The target is McrC, the specificity protein of a 5-methylcytosine restriction system from Lachnospiraceae. The sequence shown may represent just one domain.

Target sequence: MSSGQYYSMESVYESYVAQQMKKVMSPEGWEFSSQDKGHYLFMEPRRQFALRPDIVMKRGERTVILDTKWKSLVDNERVNYGISQADMYQMYAYSKKYNTSEIGLLYPVNDEMRNHKPIRFESGDGTTVNLHFVDVDKIEESLQELKEMQ

Starting design, a 63-residue helical minibinder: MKKYLKDSKEQAKIAYKIFKKLFGEDIEKFRKAILSIPDTELTEAVLEVMEKEDPEAYKKFIR

Here is the predicted structure of the unmutated complex.
């Protein structure tokens, strides 16, 4: 990271997680792209509203999109665990424009969520969003579940 | 309101860990990263974590 630039925690977290994810996943044969470019929400009258997923990984015909979110979730289903609805719109758009059902949101693990059962959302039309809680002290272990998910 | 303060303290611990992993013992990069955070409440919480967990590093930081 260059000194003298503004740091948001969102970008610091994103950069760190992407860096670690690349180290963990590249030996497994994944092609890795951060801040992916080339896809747009709309194509007419011209290509507009660019999509920029934090992480796109490809291996064979599998495409997995992961987005990092610097937010502490809460164990309260009635408020959707504190998940931003706008973030879910974005994940749905990624799924459709990248033609993949494999979407993940990477939140920092906190005490409240540490031992929570897996949380998964299904659109009913081919989009699946899984939540992953990353422990920055145990990055490789945290990402191992992603390596083994089907 | 109190939930935001609790969240800030947990986030500060995580942020400090990330900064240590990114910058190690390079105090100048550490200083720039911490001071560039626009969230003043988070910045203060990170400095409190540094003072508690790495007091020698904290002394160098405020020097």
């Amino acid at each position: 990271m260059s000194s003298g630039q503004y740091y948001s925690m969102e970008s610091v977290y994103e950069s760190y997680v992407a860096q670690q994810m690349k180290k963990v996943m590249s030996p497994e044969g994944w092609e890795f792209s951060s801040q992916d470019k080339g896809h747009y929400l709309f194509m007419e009258p011209r290509r507009q509203f660019a999509l920029r997923p934090d992480i796109v990984m490809k291996r064979g015909e599998r495409t997995v999109i992961l987005d990092t979110k610097w937010k502490s979730l809460v164990d309260n289903e009635r408020v959707n665990y504190g998940i931003s609805q706008a973030d879910m719109y974005q994940m749905y758009a990624y799924s459709k424009k990248y033609n993949t059902s494999e979407i993940g949101l990477l939140y920092p693990v906190n005490d409240e969520m540490r031992n929570h059962k897996p949380i998964r959302f299904e659109s009913g039309d081919g989009t699946t969003v899984n939540l992953h809680f990353v422990d920055v002290d145990k990055i490789e272990e945290s990402l191992q579940e992603l390596k083994e998910m089907q | 309101m109190k939930k935001y303060l609790k969240d800030s303290k947990e986030q500060a611990k995580i942020a400090y860990k990330i900064f240590k992993k990114l910058f190690g013992e390079d105090i100048e990069k550490f200083r720039k990263a911490i001071l560039s955070i626009p969230d003043t409440e988070l910045t203060e919480a990170v400095l409190e974590v540094m003072e508690k967990e790495d007091p020698e590093a904290y002394k160098k930081f405020i020097r």

The site on McrC includes a loop around Tyr7, helical residues from Met9 to Tyr16, and segments around Trp70, Pro108 to Glu112, and Val136 to Asp137. All structures and binding outcomes described here come from computational prediction, not measurement. Mutations are in the binder, and each candidate is made from, and compared with, the best design so far.

## Candidate 1: Lys3 and Ser36

With Lys3 to Val and Ser36 to Trp, the binder is predicted to bind more weakly. Originally, Lys3 forms a salt bridge with target Glu112, while Ser36 lies against target Tyr6 and Tyr7 and hydrogen-bonds to the latter's backbone. Valine cannot keep the bridge, and tryptophan may crowd the loop, but no reliable pose emerges.

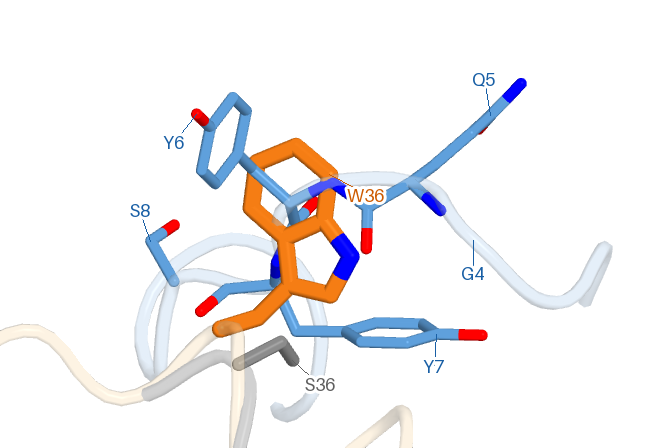
Ser36 to Trp, overlaid on the earlier pose near Tyr6 and Tyr7, with the old side chain gray, the new one orange and target residues blue. Dashes in these pictures mark polar contacts in a single prediction; a bond that most other predictions lack is treated as absent in the text.

## Candidate 2: Ile18 and Ile37

Ile18 to Phe and Ile37 to Phe make the modelled interface deteriorate. Ile18 rests on target Tyr16 and Val136, whereas Ile37 only grazes Tyr7 and Met9. Either ring may be too bulky, though the candidate's placement is too uncertain to tell.

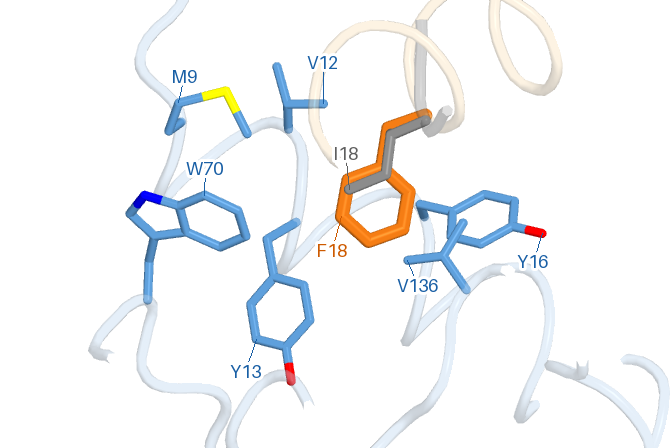
Ile18 to Phe beside target Tyr16 and Val136.

## Candidate 3: Leu22 and Ser36

Leu22 to Val with Ser36 to Ala weakens predicted binding. Valine may fall short of target Tyr16, which leucine reaches, and alanine lacks serine's hydrogen-bonding hydroxyl. Without a dependable pose, both explanations remain tentative.

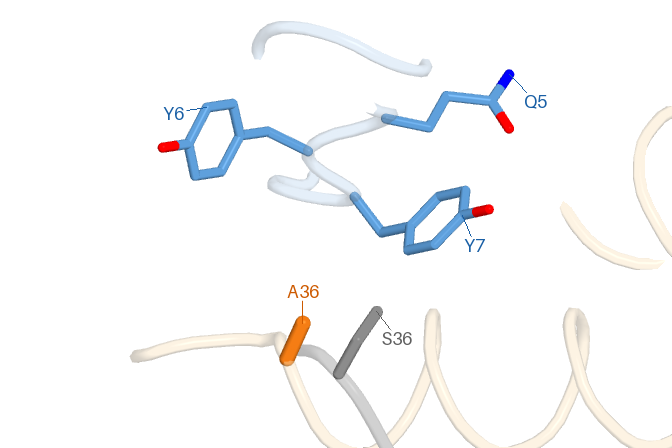
Ser36 to Ala beside target Tyr6 and Tyr7.

## Candidate 4: Gln11

Gln11 to Met is predicted to bind more tightly. On the binder's first helix, glutamine packs only against target Trp70, while methionine also reaches Lys71, Ser72 and Pro108. A flexible, nonpolar chain probably suits the tryptophan and proline rings better than an amide does. Met11 is carried forward.

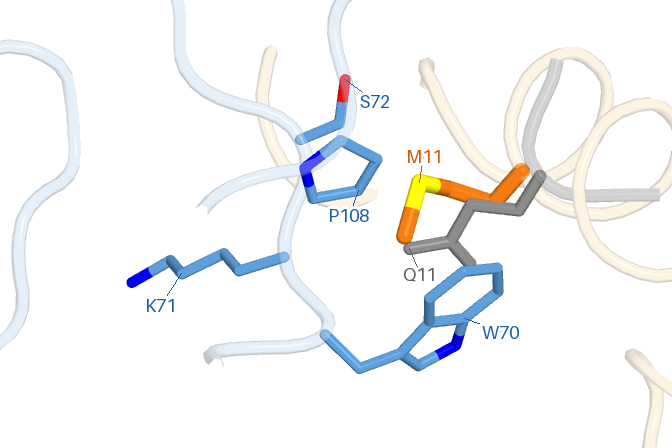
Gln11 to Met among target Trp70, Lys71, Ser72 and Pro108.

## Candidate 5: Glu10 and Leu22

The mutations Glu10 to Asn and Leu22 to Met improve the modelled interface. Glu10 touches target Asn110 and hydrogen-bonds to the Asp111 backbone, but sits near that residue's negative charge. Neutral asparagine bonds to the Val109 backbone instead, plausibly relieving repulsion. Met22 retains leucine's contact with target Tyr16. Both are kept, although their contributions cannot be separated.

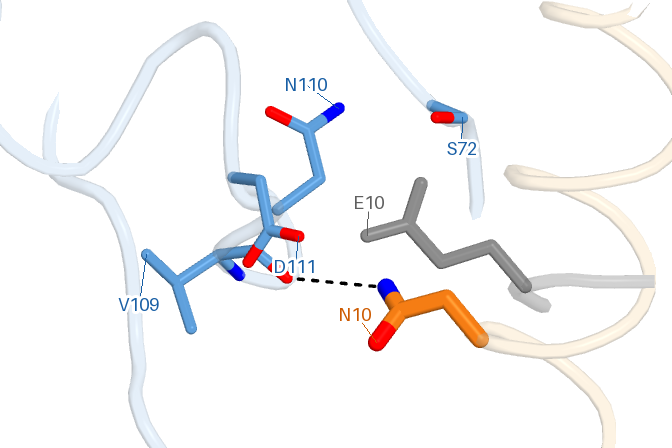
Glu10 to Asn near target Val109, Asn110 and Asp111.

## Candidate 6: Lys17 and Ser36

Combining Lys17 to Tyr with Ser36 to Val gives much weaker predicted binding. Tyrosine cannot reproduce lysine's salt bridge with target Asp137, and branched valine may fit poorly where serine meets Tyr6 and Tyr7. The model finds no convincing placement.

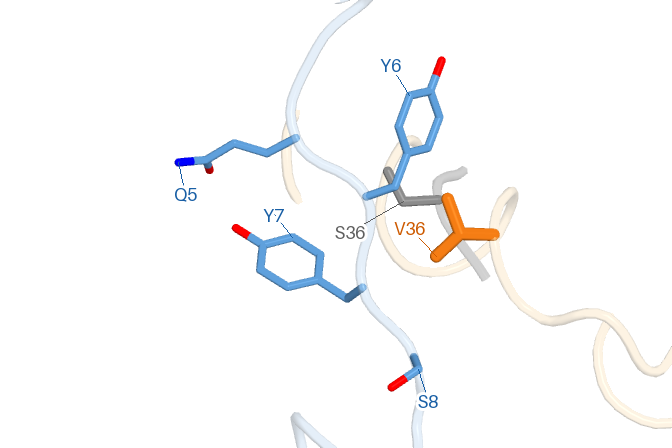
Ser36 to Val beside target Tyr6 and Tyr7.

## Candidate 7: Met11 and Ala15

After Met11 to Tyr and Ala15 to Tyr, the modelled interface deteriorates sharply. Both original residues contact target Trp70, and small Ala15 also meets Met9. Two large rings may overfill this space, but the resulting pose is unresolved.

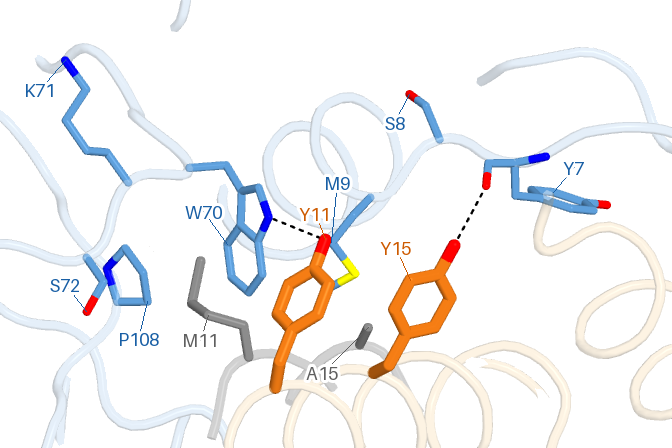
Met11 to Tyr and Ala15 to Tyr around target Met9 and Trp70.

## Candidate 8: Met11

Met11 to Gln is predicted to bind far more weakly. The restored glutamine keeps target Trp70 but loses Lys71, Ser72 and Pro108. Binder Asp7 also loses its hydrogen bond to target Ser72, while binder Ala15 and Leu42 separate from Trp70 and Met9, respectively. Methionine thus appears to help seat the wider interface.

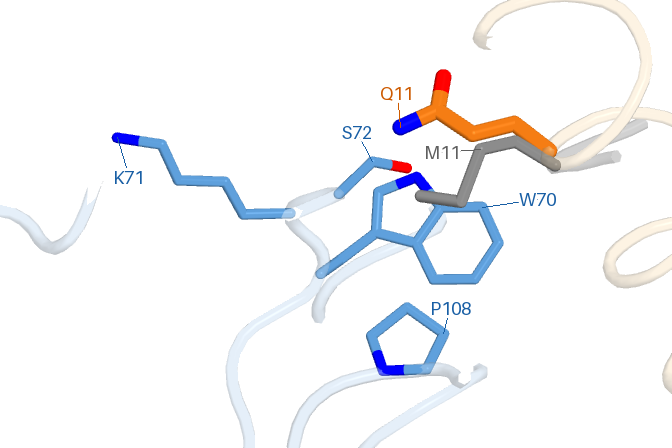
Met11 to Gln near target Trp70 and Pro108.

## Candidate 9: Asn10 and Ile18

Predicted binding falls steeply with Asn10 to Tyr and Ile18 to Val. Tyr10 keeps the bond to the target's Val109 backbone and adds contact with Asn110. Val18 retains target Tyr16 and picks up Met9, Val12 and Tyr13, but loses Val136. That loss may matter, as may the missing bond from binder Asp7 to Ser72, but the contacts do not clearly explain so large a decline.

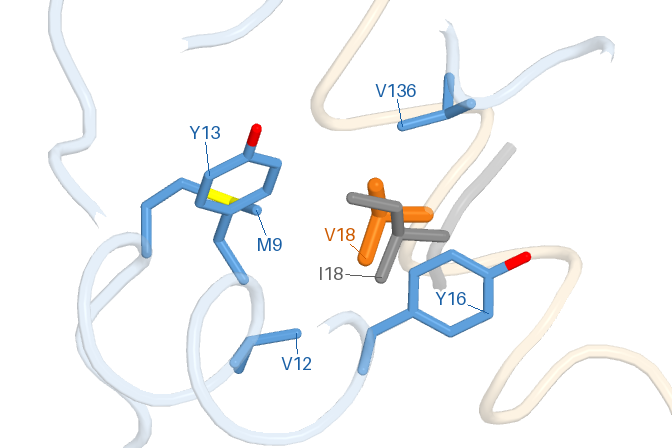
Ile18 to Val among target Met9, Val12, Tyr13, Tyr16 and Val136.

## Candidate 10: Ile18

Ile18 to Lys greatly weakens predicted binding and leaves no trustworthy pose. Isoleucine sits against target Tyr16 and Val136, a largely nonpolar patch where burying a charge is probably costly.

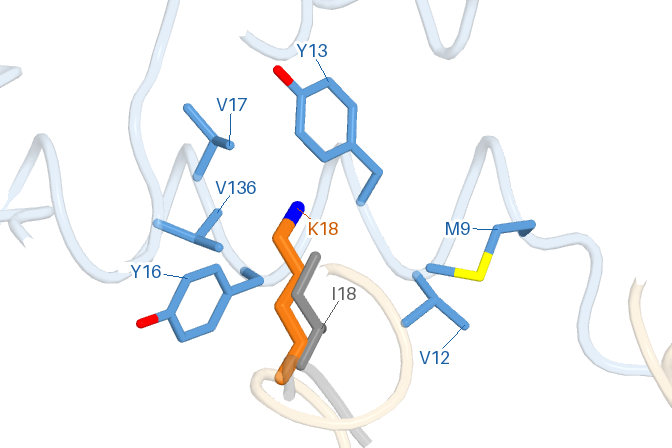
Ile18 to Lys, overlaid on the earlier pose near target Tyr16 and Val136.

## Candidate 11: Lys17 and Phe19

Lys17 to Asn plus Phe19 to Tyr causes a large deterioration in the modelled interface. The salt bridge to target Asp137 becomes a hydrogen bond. Tyr19 keeps phenylalanine's contacts with target Met9 and Val12 and bonds to the Tyr7 backbone. Elsewhere, binder Met22 and Lys32 gain contacts while Asp7 and Leu42 lose theirs. The new bonds may not compensate for the lost charge pair, though neither mutation is tested alone.

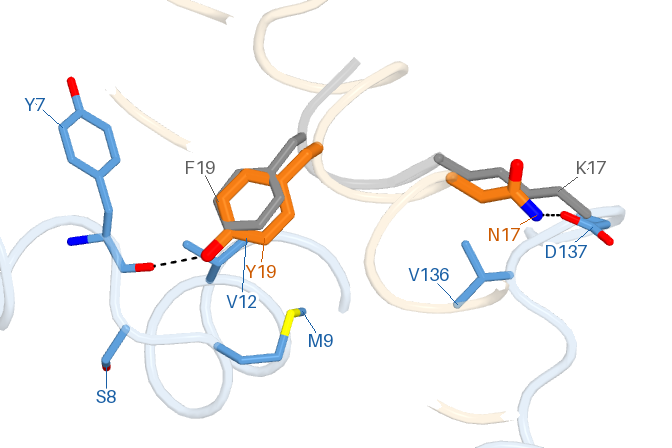
Lys17 to Asn and Phe19 to Tyr, with target Asp137, Tyr7, Met9 and Val12.

## Candidate 12: Ala15

With Ala15 to Glu, the binder is expected to bind much more weakly. Alanine's methyl group fits against target Met9 and Trp70, where glutamate would bring both bulk and charge. No credible pose remains, consistent with a tight, nonpolar space.

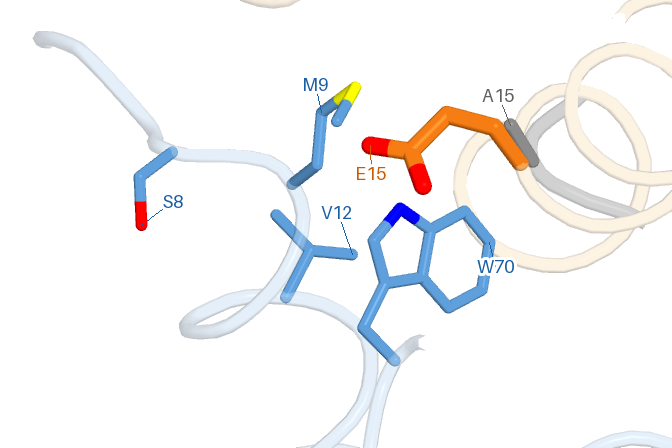
Ala15 to Glu near target Met9 and Trp70.

## Candidate 13: Ser36 and Pro38

Ser36 to Gly and Pro38 to Asp tighten predicted binding. At the end of the second helix, Gly36 trades serine's packing for a backbone-to-backbone hydrogen bond with target Tyr7. Proline scarcely reaches Tyr7, whereas Asp38 forms another such bond and packs against Tyr7 and Ser8. Binder Ala33 also gains a backbone bond to Tyr7. Glycine may allow a closer approach, and replacing proline frees a backbone NH. Both mutations are retained.

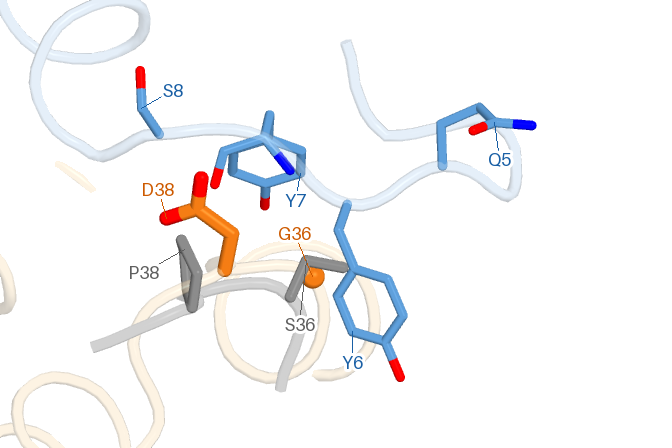
Ser36 to Gly and Pro38 to Asp along target Tyr6, Tyr7 and Ser8.

## Candidate 14: Glu48

Glu48 to Ser leaves predicted binding essentially unchanged. This third-helix position makes no persistent target contact with either side chain, and the mutation is not kept.

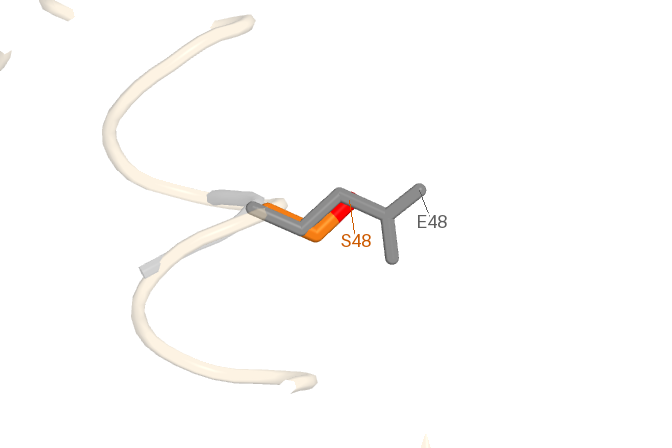
Glu48 to Ser, with no target residue close enough to show.

## Candidate 15: Phe19 and Asp38

The modelled interface deteriorates greatly with Phe19 to Trp and Asp38 to Ser. Tryptophan still meets target Met9 and Val12. Serine preserves the backbone bond to Tyr7 but loses aspartate's packing against Tyr7 and Ser8, and binder Asp7 loses its bond to Ser72. The larger ring, the reduced loop contact or both could be responsible.

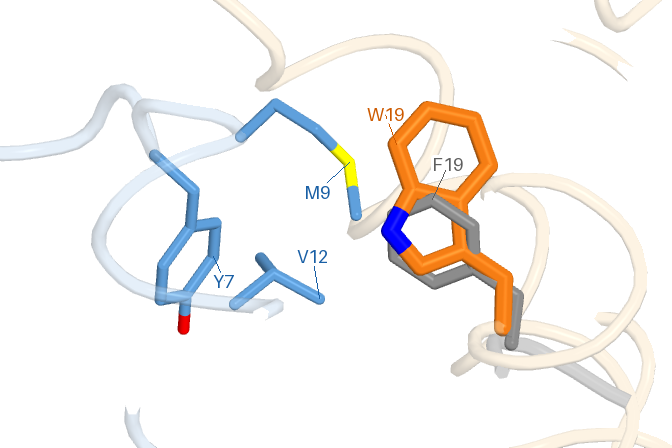
Phe19 to Trp beside target Met9 and Val12.

## Candidate 16: Lys21 and Lys32

Lys21 to Phe with Lys32 to Gln is predicted to bind about as tightly as the best design so far. Phe21 keeps target Tyr16 and exchanges Val136 for Gln20, while position 32 remains peripheral. Binder Phe23 gains contact with target Tyr7, but Ala33 and Asp38 lose interactions there, and binder Asp7 loses its Ser72 bond. These shifts may cancel out, and neither mutation is adopted.

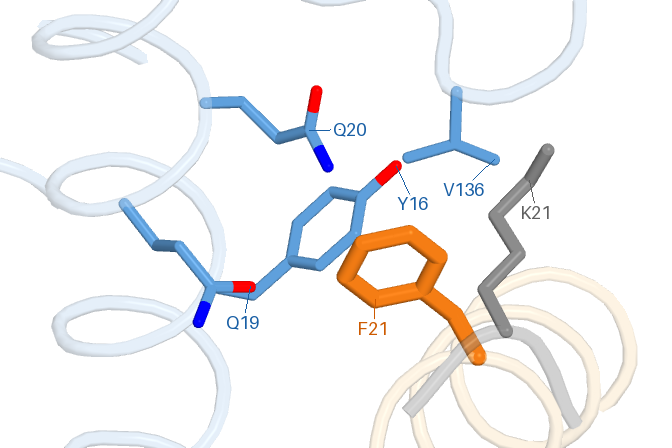
Lys21 to Phe near target Tyr16, Gln20 and Val136.

## Candidate 17: Ile37 and Ala45

Ile37 to Leu and Ala45 to Ile yield an improved modelled interface. Isoleucine only brushes the target loop, whereas Leu37 packs against Tyr7 and Met9, perhaps because it branches farther from the backbone. Binder Lys32 gains a backbone bond to Tyr7, although binder Asp7 now approaches the like-charged Glu112. Position 45 has no stable target contact before or after, but an indirect contribution remains possible. Both are carried forward.

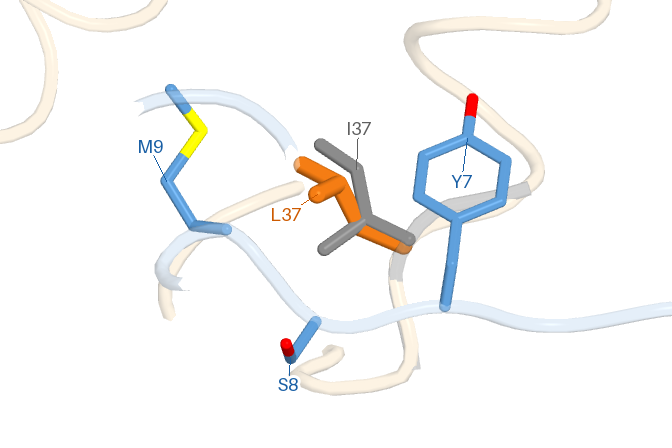
Ile37 to Leu beside target Tyr7 and Met9.

## Candidate 18: Ile18 and Ala33

Ile18 to Leu together with Ala33 to Ile is predicted to bind more weakly. Leu18 retains target Tyr13 and Tyr16 but loses Met9 and Val136. Ile33 packs against Tyr7 and Val12 in place of alanine's backbone bond. Binder Ile14 and Met22 gain contacts, but Lys3 loses its salt bridge with target Glu112, suggesting that the first helix shifts.

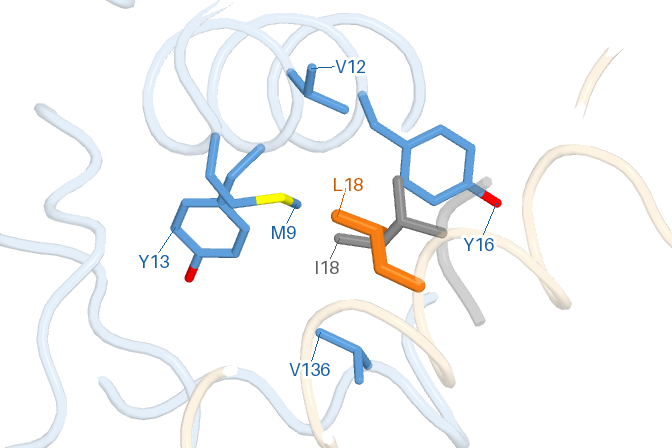
Ile18 to Leu among target Met9, Tyr13, Tyr16 and Val136.

## Final design and target preferences

Candidate 17 is the best overall, with a confidently modelled interface and much tighter predicted binding than the starting design. It carries Asn10, Met11, Met22, Gly36, Leu37, Asp38 and Ile45.

Final sequence: MKKYLKDSKNMAKIAYKIFKKMFGEDIEKFRKAILGLDDTELTEIVLEVMEKEDPEAYKKFIR

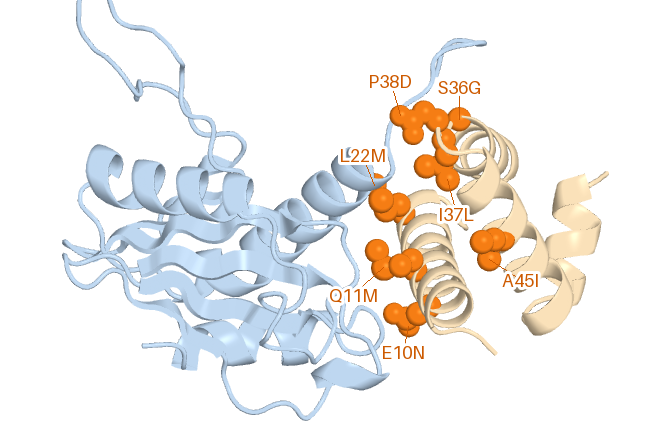
The final complex, with the target pale blue, the binder pale orange and mutated side chains as orange spheres.

The predictions favor a closely fitted nonpolar face on the binder's first helix: flexible Met11 against target Trp70 and Pro108, small Ala15 against Met9 and Trp70, and Ile18 against Tyr16 and Val136. Ile14, Phe19 and Met22 extend this face. At its edges, they favor neutral Asn10 near target Asp111 and positive Lys3 and Lys17 opposite Glu112 and Asp137. Along the target's Tyr7 loop, they favor backbone hydrogen bonding from Gly36 and Asp38, with nonpolar Leu37 between them.

The clearest changes to avoid are glutamine at binder position 11, glutamate at 15 and lysine at 18. Bulk at 15, 19 or 36, other replacements of Ile18 and removal of either salt bridge also appear unfavorable, though that evidence comes only from paired mutations.